# Nanobody mutants against ribosomal protein uL18

The target is bacterial large ribosomal subunit protein uL18.

Target sequence: MPTKIEARLKRKNRIRKKLSGTTERPRLTVYKSLKHIYAQVVDDTTGKTLAFASSLSKDLKGQDEGDKKADAKRVGALIAQKCKAANVEAVVFDRNGFPYHGRIAAVADAAREAGLKF

Starting nanobody (both chains are numbered sequentially): QVQLQESGGGLVQAGGSLRLSCTYSGQTSNIIYVGWFRQAPGKERETVATIFFADNYAQYADAVKGRFTISRDNAKDTVYLEMNSLKPEDTAVYYCASSQYISSDRGRMNWGQGTQVTVSS

Folding the sequences together gives this model.
């Protein structure tokens, strides 16, 4: 069996071959570390970041009383709010080679619940 | 594009200290994070430390935890790597690099030229 790292790289490669963000439908990508989760919405045609959120964002200060999955849900809601402020309604989701479960799924689900389409 | 310039490398005795500087310029509003990386002869380039610009969150390789500190001076457009308790195995070319993406895709990072750090026993 491939190692966890090798499996993630294979998933990332397959997704990246078919997935790219545009000005009209930018790319929502995610990254998780041991303690934190980050979300970025990027226009791949210009390389410009249109929205960014993390579990350490000052916009989430005073709401951080949950576990890592709760932090991921808050990041998902926050990235959707920032997208709305930037007139971004729809994205393509790039799970950055991570499996679609746990904190990654929590970011995506919360972003959808907050109105971001993908 | 972002341009990066490293400085502060040199020769130091084991147990000594150095402070590396990475000055960045250009389209710096796009920077999501800056990292320090190192490459010893015959080895692959490895991450030493990273700092995210949005929240100054720092992460370190296990080999340098407690000895190295990454920090940022926004007013000087500079990221530092303070290296203490240096060991011969820290000998490497040290690179700084910036990314406009939260992924670790090194092929899309902007790299500095590198600065040599040599730790003598």
């Amino acid at each position: 069996m491939p190692t966890k790292i090798e499996a993630r790289l294979k998933r990332k490669n397959r997704i990246r071959k078919k997935l790219s963000g545009t000005t009209e439908r930018p790319r929502l990508t995610v990254y998780k570390s041991l303690k934190h989760i980050y979300a970025q919405v990027v226009d791949d045609t210009t390389g410009k970041t249109l929205a960014f959120a993390s579990s350490l964002s000052k916009d989430l200060k005073g709401q951080d009383e949950g576990d890592k999955k709760a932090d991921a849900k808050r990041v998902g809601a926050l990235i959707a709010q920032k997208c709305k402020a930037a007139n971004v309604e729809a994205v393509v989701f790039d799970r950055n080679g991570f499996p679609y479960h746990g904190r990654i799924a929590a970011v995506a689900d919360a972003a959808r619940e907050a109105g971001l389409k993908f | 594009q972002v341009q990066l310039q490293e400085s502060g490398g040199g020769l130091v005795q084991a147990g000594g200290s150095l402070r590396l500087s990475c000055t960045y310029s250009g389209q710096t509003s796009n920077i999501i994070y800056v990292g320090w990386f190192r490459q010893a002869p015959g080895k692959e380039r490895e991450t030493v430390a990273t700092i995210f610009f949005a929240d100054n969150y720092a992460q370190y390789a296990d080999a340098v935890k407690g000895r190295f500190t990454i920090s940022r001076d926004n007013a000087k457009d500079t990221v530092y790597l303070e290296m203490n308790s240096l060991k011969p195995e820290d000998t490497a070319v040290y690179y700084c690099a910036s990314s406009q993406y939260i992924s670790s895709d090194r092929g899309r990072m902007n790299w500095g030229q590198g600065t040599q750090v040599t730790v003598s026993s």

All structures and binding outcomes here are computed, and none is measured.

## 1. A54D and S103K

The binder's Ala54 rests against target Phe52, and its Ser103 grazes target Lys12 and Asn96. Would A54D with S103K disrupt binding?

Result: Yes, predicted binding falls far below that of the starting design, our incumbent, with no reliable pose. Either new charge could be responsible.

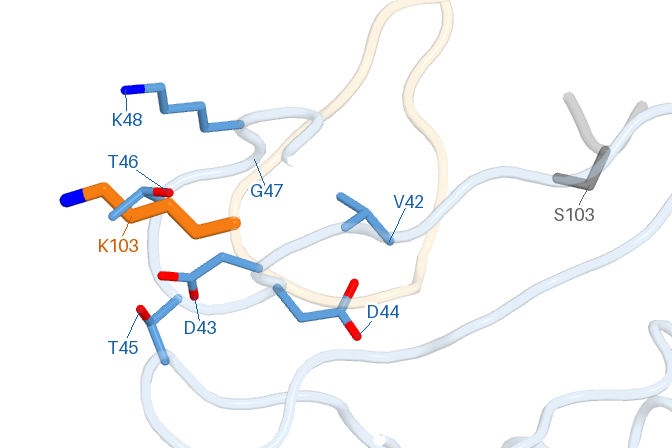
S103K with target Val42 to Lys48; close-ups show the old side chain in gray, the new in orange and the target in blue. Throughout, dashed lines are the polar contacts of just the one model drawn; some don't hold up in repeat predictions, and the text doesn't count them.

## 2. I102V

In CDR3, the binder's Ile102 nestles among target Thr29, Val30, Tyr31, Tyr38, Ala39, Gln40 and Phe52, and makes a backbone hydrogen bond to Gln40. After I102V, how well does the nanobody bind?

Result: Probably far less well, and the model cannot place it convincingly. Valine, one carbon shorter, may underfill this pocket on the target's strands.

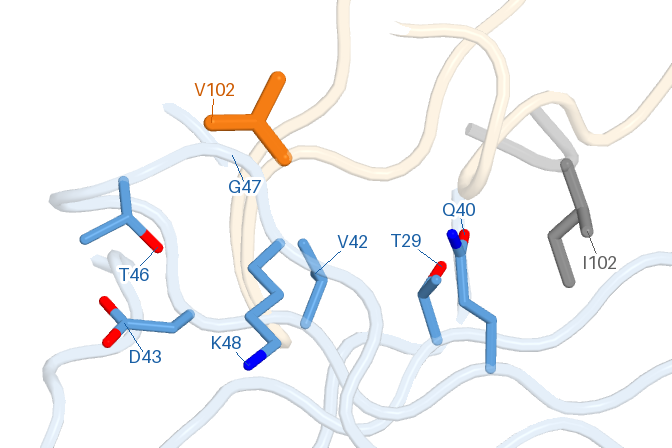
I102V with target Thr29, Gln40 and Val42.

## 3. Y101M and I102L

The binder's Tyr101 lies against target Val42, next to Ile102 in its pocket. Do Y101M and I102L together make a stronger or weaker binder?

Result: Weaker, by prediction, with an uncertain pose. This mutant alone cannot separate the lost ring from the reshaped pocket residue.

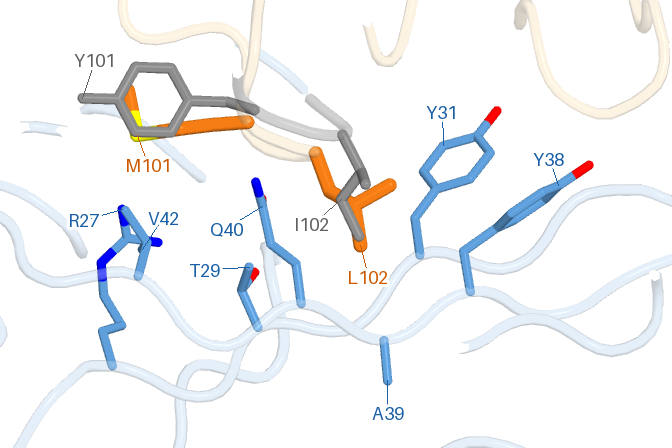
Y101M and I102L with target Tyr31, Tyr38, Gln40 and Val42.

## 4. F52Y and R108G

The binder's Phe52, in CDR2, touches target Tyr38, while its Arg108 sits near the like charges of target Arg16 and Arg27. Is F52Y with R108G positive, negative or null for affinity?

Result: Most likely strongly negative, and no dependable pose emerges. The added hydroxyl or a loosened CDR3 may outweigh any relief from repulsion.

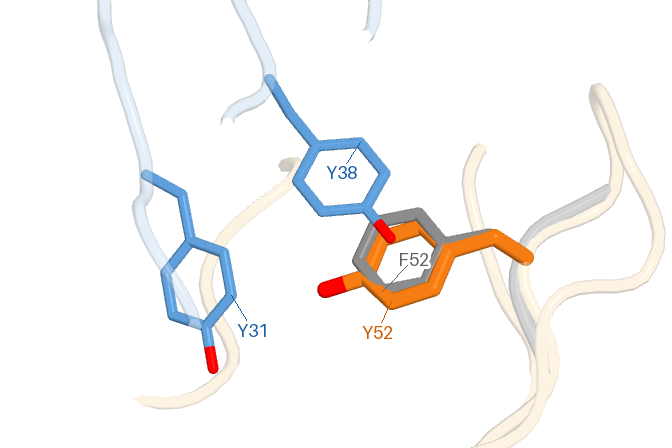
F52Y with target Tyr31 and Tyr38.

## 5. I32S

The binder's Ile32, in CDR1, leans on target Phe52. If the binder carried I32S, would binding get stronger?

Result: No, it is predicted to weaken sharply, leaving the pose unresolved. Small, polar serine probably cannot cover the aromatic ring as isoleucine does.

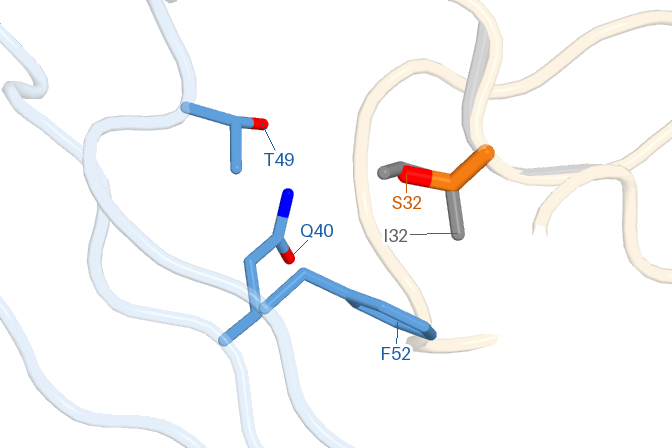
I32S with target Gln40, Thr49 and Phe52.

## 6. F52L

The binder's Phe52 meets target Tyr38 ring to ring. Should F52L be avoided?

Result: Not necessarily; it is predicted to be neutral, and the incumbent stays. Leucine still touches Tyr38, suggesting that a ring is optional. The pose shifts, separating binder Ile102 from target Val30 and Ala39, and binder Arg108 from target Arg16.

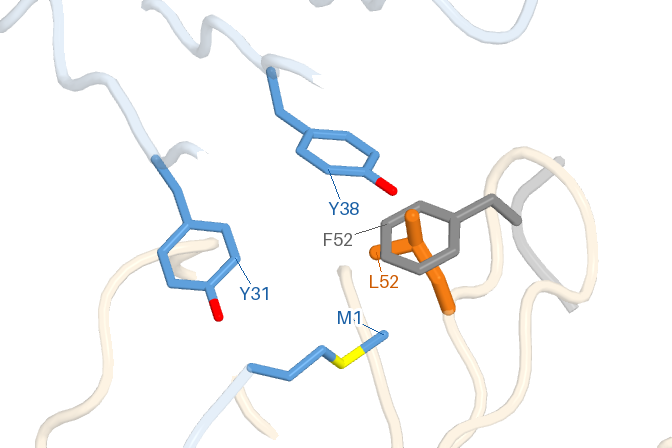
F52L with target Met1, Tyr31 and Tyr38.

## 7. I102L

The binder's Ile102 occupies the pocket around target Tyr31, Tyr38 and Gln40. Would I102L alone disrupt binding?

Result: No, it enhances predicted binding and becomes the incumbent. Leucine keeps the pocket contacts except target Phe52 and adds a backbone hydrogen bond to target Asn96, while binder Arg108 is no longer near target Arg16. Branching farther from the backbone may fit better. By inference, Y101M was the liability in mutant 3.

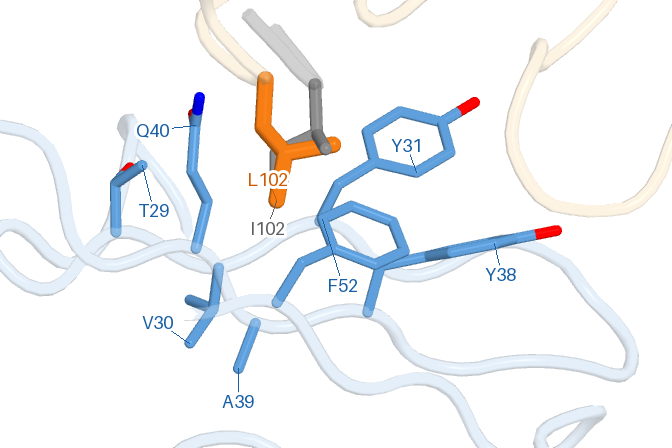
I102L with target Thr29 to Tyr31, Tyr38 to Gln40, and Phe52.

## 8. Q59N

In the incumbent, Gln59 of CDR2 hydrogen-bonds to target Tyr31. After Q59N, how well does the nanobody bind?

Result: Probably less well. The shorter amide seems unable to make the bond and only brushes target Tyr31 and Ser33. The pose moves, and binder Gln100 stops packing against target Gly47.

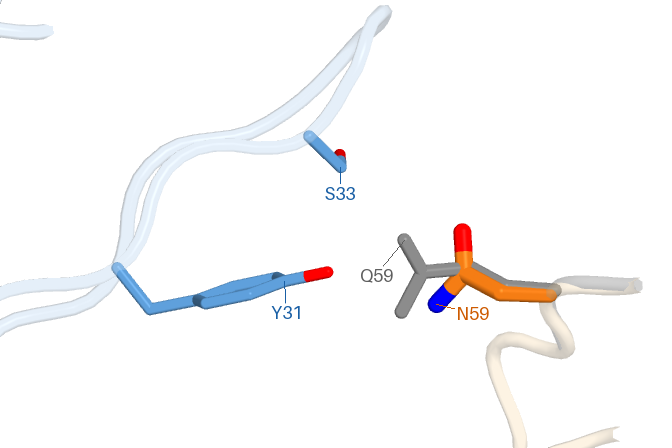
Q59N with target Tyr31 and Ser33.

## 9. L102Q

The binder's Leu102 fills the pocket, with backbone hydrogen bonds to target Gln40 and Asn96. Does L102Q make a stronger or weaker binder?

Result: Much weaker, according to the model, which finds no trustworthy pose. Burying a polar amide among largely nonpolar contacts is probably costly.

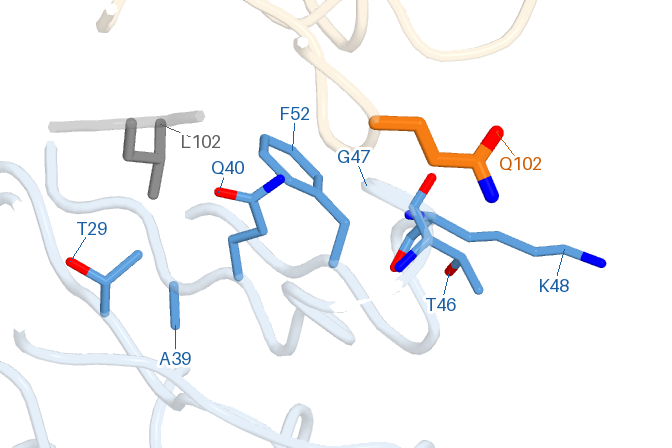
L102Q with target Thr29, Ala39, Gln40 and Phe52.

## 10. L102F

The binder's Leu102 has aromatic neighbours in target Tyr31 and Tyr38. Is L102F positive, negative or null for affinity?

Result: Most likely very negative, with the binder's placement in doubt. A rigid ring may be too bulky for the pocket.

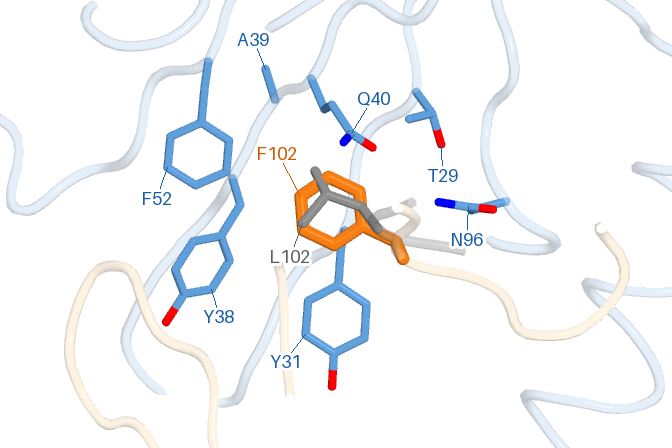
L102F with target Tyr31, Tyr38, Gln40 and Phe52.

## 11. A54W and L102F

The binder's Ala54 touches target Phe52, and its Leu102 sits in the pocket. If it carried A54W and L102F, would binding get stronger?

Result: No, predicted binding drops steeply, without a credible pose. L102F does that alone, so we learn only that tryptophan fails to rescue it.

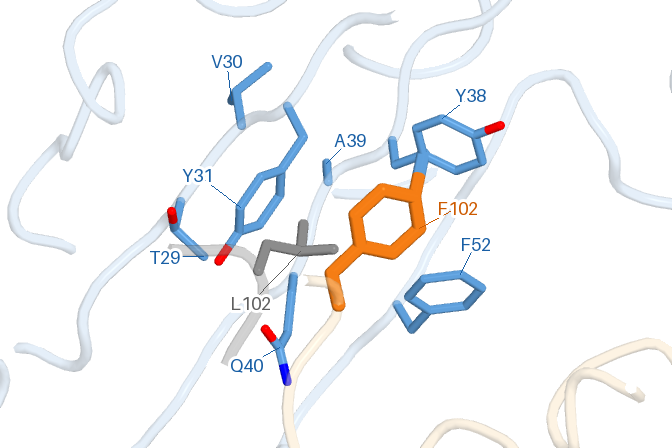
L102F with target Thr29, Val30, Tyr31 and Tyr38.

## 12. Y57H and G107V

The binder's Tyr57, in CDR2, lies against target Ser33, His36 and Leu56, while its Gly107, in CDR3, has no lasting target contact. Should Y57H with G107V be avoided?

Result: Yes, predicted binding drops greatly and the pose is undetermined. A smaller, more polar ring or a stiffer loop could each be the cause.

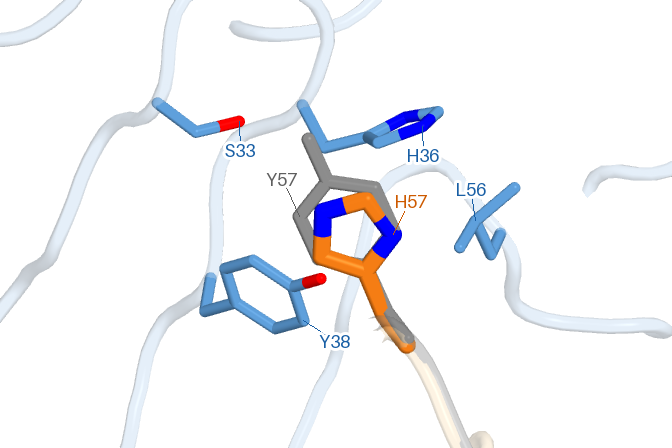
Y57H with target Ser33, His36, Tyr38 and Leu56.

## 13. G107I

The binder's Gly107 makes no consistent contact with the target. Would G107I disrupt binding?

Result: Yes, severely in the prediction, which settles on no clear pose. Contacts do not explain this; CDR3 may need glycine's flexibility or small size. G107V could therefore have been enough to impair mutant 12.

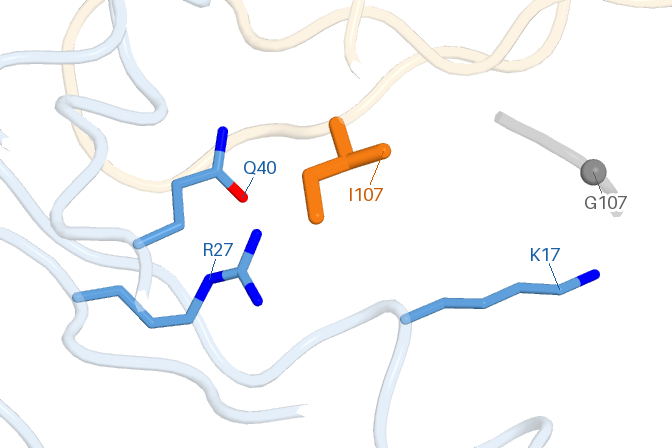
G107I with target Lys17, Arg27 and Gln40.

## 14. S104W

The binder's Ser104, in CDR3, just reaches target Asn96. After S104W, how well does the nanobody bind?

Result: Probably about as well as the incumbent, which stays. Tryptophan contacts target Ile5 and Leu9, binder Tyr101 gains target Gly47, and binder Ser103 hydrogen-bonds to target Arg27. There is apparently room for bulk, but these contacts bring no clear gain.

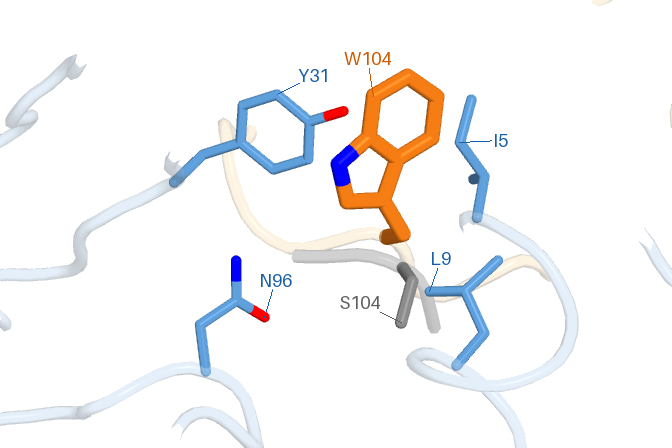
S104W with target Ile5, Leu9, Tyr31 and Asn96.

## 15. F52M

The incumbent's Phe52 presses against target Tyr31 and Tyr38. Does F52M make a stronger or weaker binder?

Result: Stronger, by prediction, so this is the new incumbent. Methionine keeps both tyrosine contacts, and binder Tyr101 gains one with target Gly47. A long, flexible side chain may settle against the rings more comfortably.

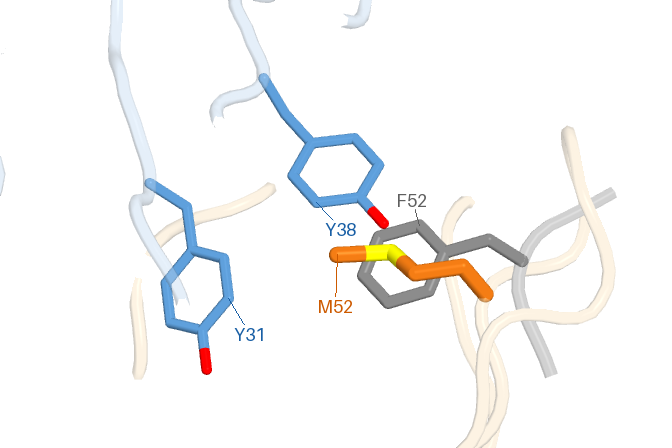
F52M with target Tyr31 and Tyr38.

## 16. A54P

The binder's Ala54 sits in CDR2 against target Phe52. Is A54P positive, negative or null for affinity?

Result: Most likely strongly negative. Proline keeps that contact, but the pose shifts: binder Gln100 loses its hydrogen bond to the backbone of target Gly47, and binder Leu102 loses target Val30. Proline's constrained backbone may reshape CDR2 and displace the nanobody.

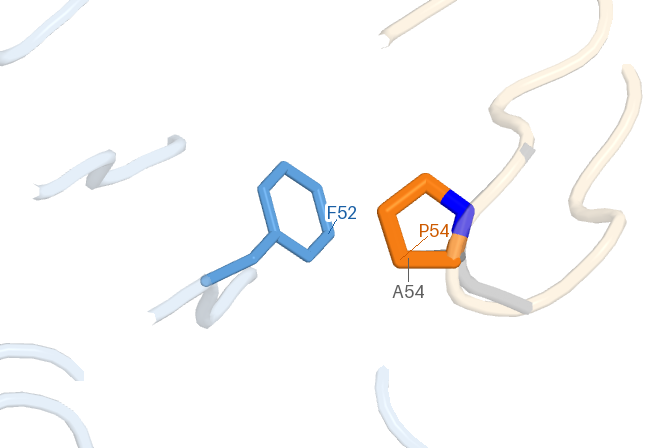
A54P with target Phe52.

## 17. Y57S

The incumbent's Tyr57 rests on target His36. If the binder carried Y57S, would binding get stronger?

Result: No, it is expected to weaken. Serine only skims target Ser33. In the altered pose, binder Ser103 hydrogen-bonds to target Asp94 and packs against Asn96, but binder Ile32 leaves target Gln40. The gains apparently cannot replace the ring's packing.

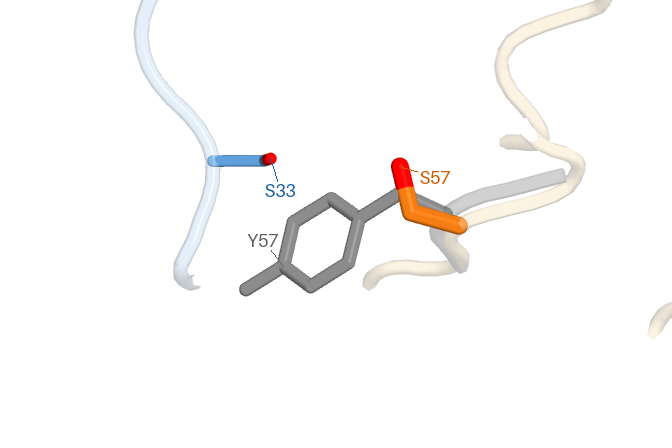
Y57S with target Ser33.

## 18. S103N and S104R

The binder's Ser103 and Ser104 both make only glancing contact with target Asn96. Should S103N with S104R be avoided?

Result: No, the pair greatly boosts predicted binding and becomes the incumbent. Asn103 hydrogen-bonds to target Arg27, Thr29, Asp94 and Asn96, also packing against the last. Arg104 lies along target Tyr31 and hydrogen-bonds to it. The longer polar side chains seem to reach partners that the serines miss, though neither mutation is tested alone.

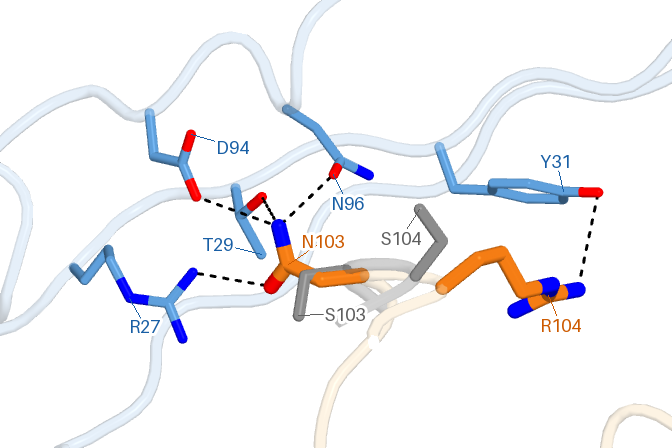
S103N and S104R with target Arg27, Thr29, Tyr31, Asp94 and Asn96.

## 19. M52V

The binder's Met52 spans target Tyr31 and Tyr38. Would M52V disrupt binding?

Result: Yes, predicted binding declines, and the incumbent stays. Valine touches only Tyr38, and binder Arg104 loses its hydrogen bond to target Tyr31. Valine is probably too short to support that ring.

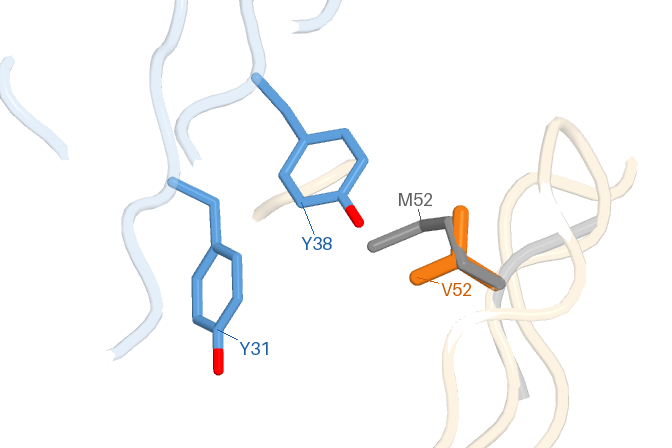
M52V with target Tyr31 and Tyr38.

## The final design

Mutant 18 is the best overall, carrying F52M, I102L, S103N and S104R. It has a confidently modelled interface and is predicted to bind far better than the starting nanobody.

Final sequence: QVQLQESGGGLVQAGGSLRLSCTYSGQTSNIIYVGWFRQAPGKERETVATIMFADNYAQYADAVKGRFTISRDNAKDTVYLEMNSLKPEDTAVYYCASSQYLNRDRGRMNWGQGTQVTVSS

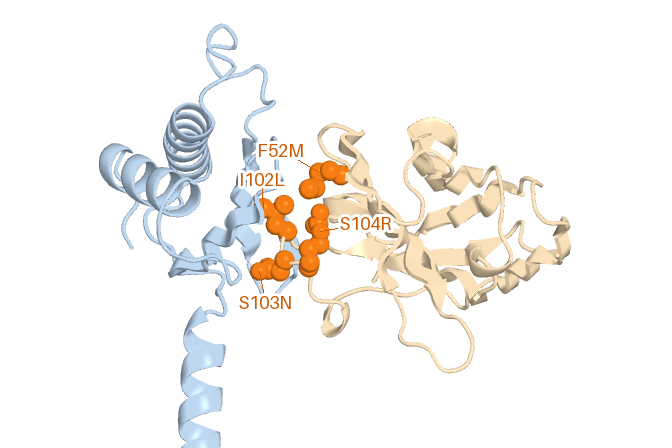
The whole final complex, with the target in pale blue, the binder in pale orange and side chains that differ from the start as orange spheres.

## What this target wants

The predictions favor leucine at binder position 102, filling the pocket formed by target Thr29 to Tyr31, Tyr38 to Gln40, and Phe52. Isoleucine does less well, and smaller, polar or aromatic replacements do far worse. Beside it, the predictions favor Asn103 and Arg104 as a pair, with the amide among target Arg27, Thr29, Asp94 and Asn96, and the arginine along target Tyr31.

Elsewhere on the binder, they favor flexible, nonpolar Met52 against target Tyr31 and Tyr38, hydrophobic Ile32 against target Phe52, aromatic Tyr57 against target His36, and Gln59 long enough to hydrogen-bond to target Tyr31. Less directly, they support keeping Tyr101 against target Val42.

They argue against shortening these side chains, putting proline at binder position 54, or replacing binder Gly107 with a branched residue, even though that glycine has no steady contact with the target.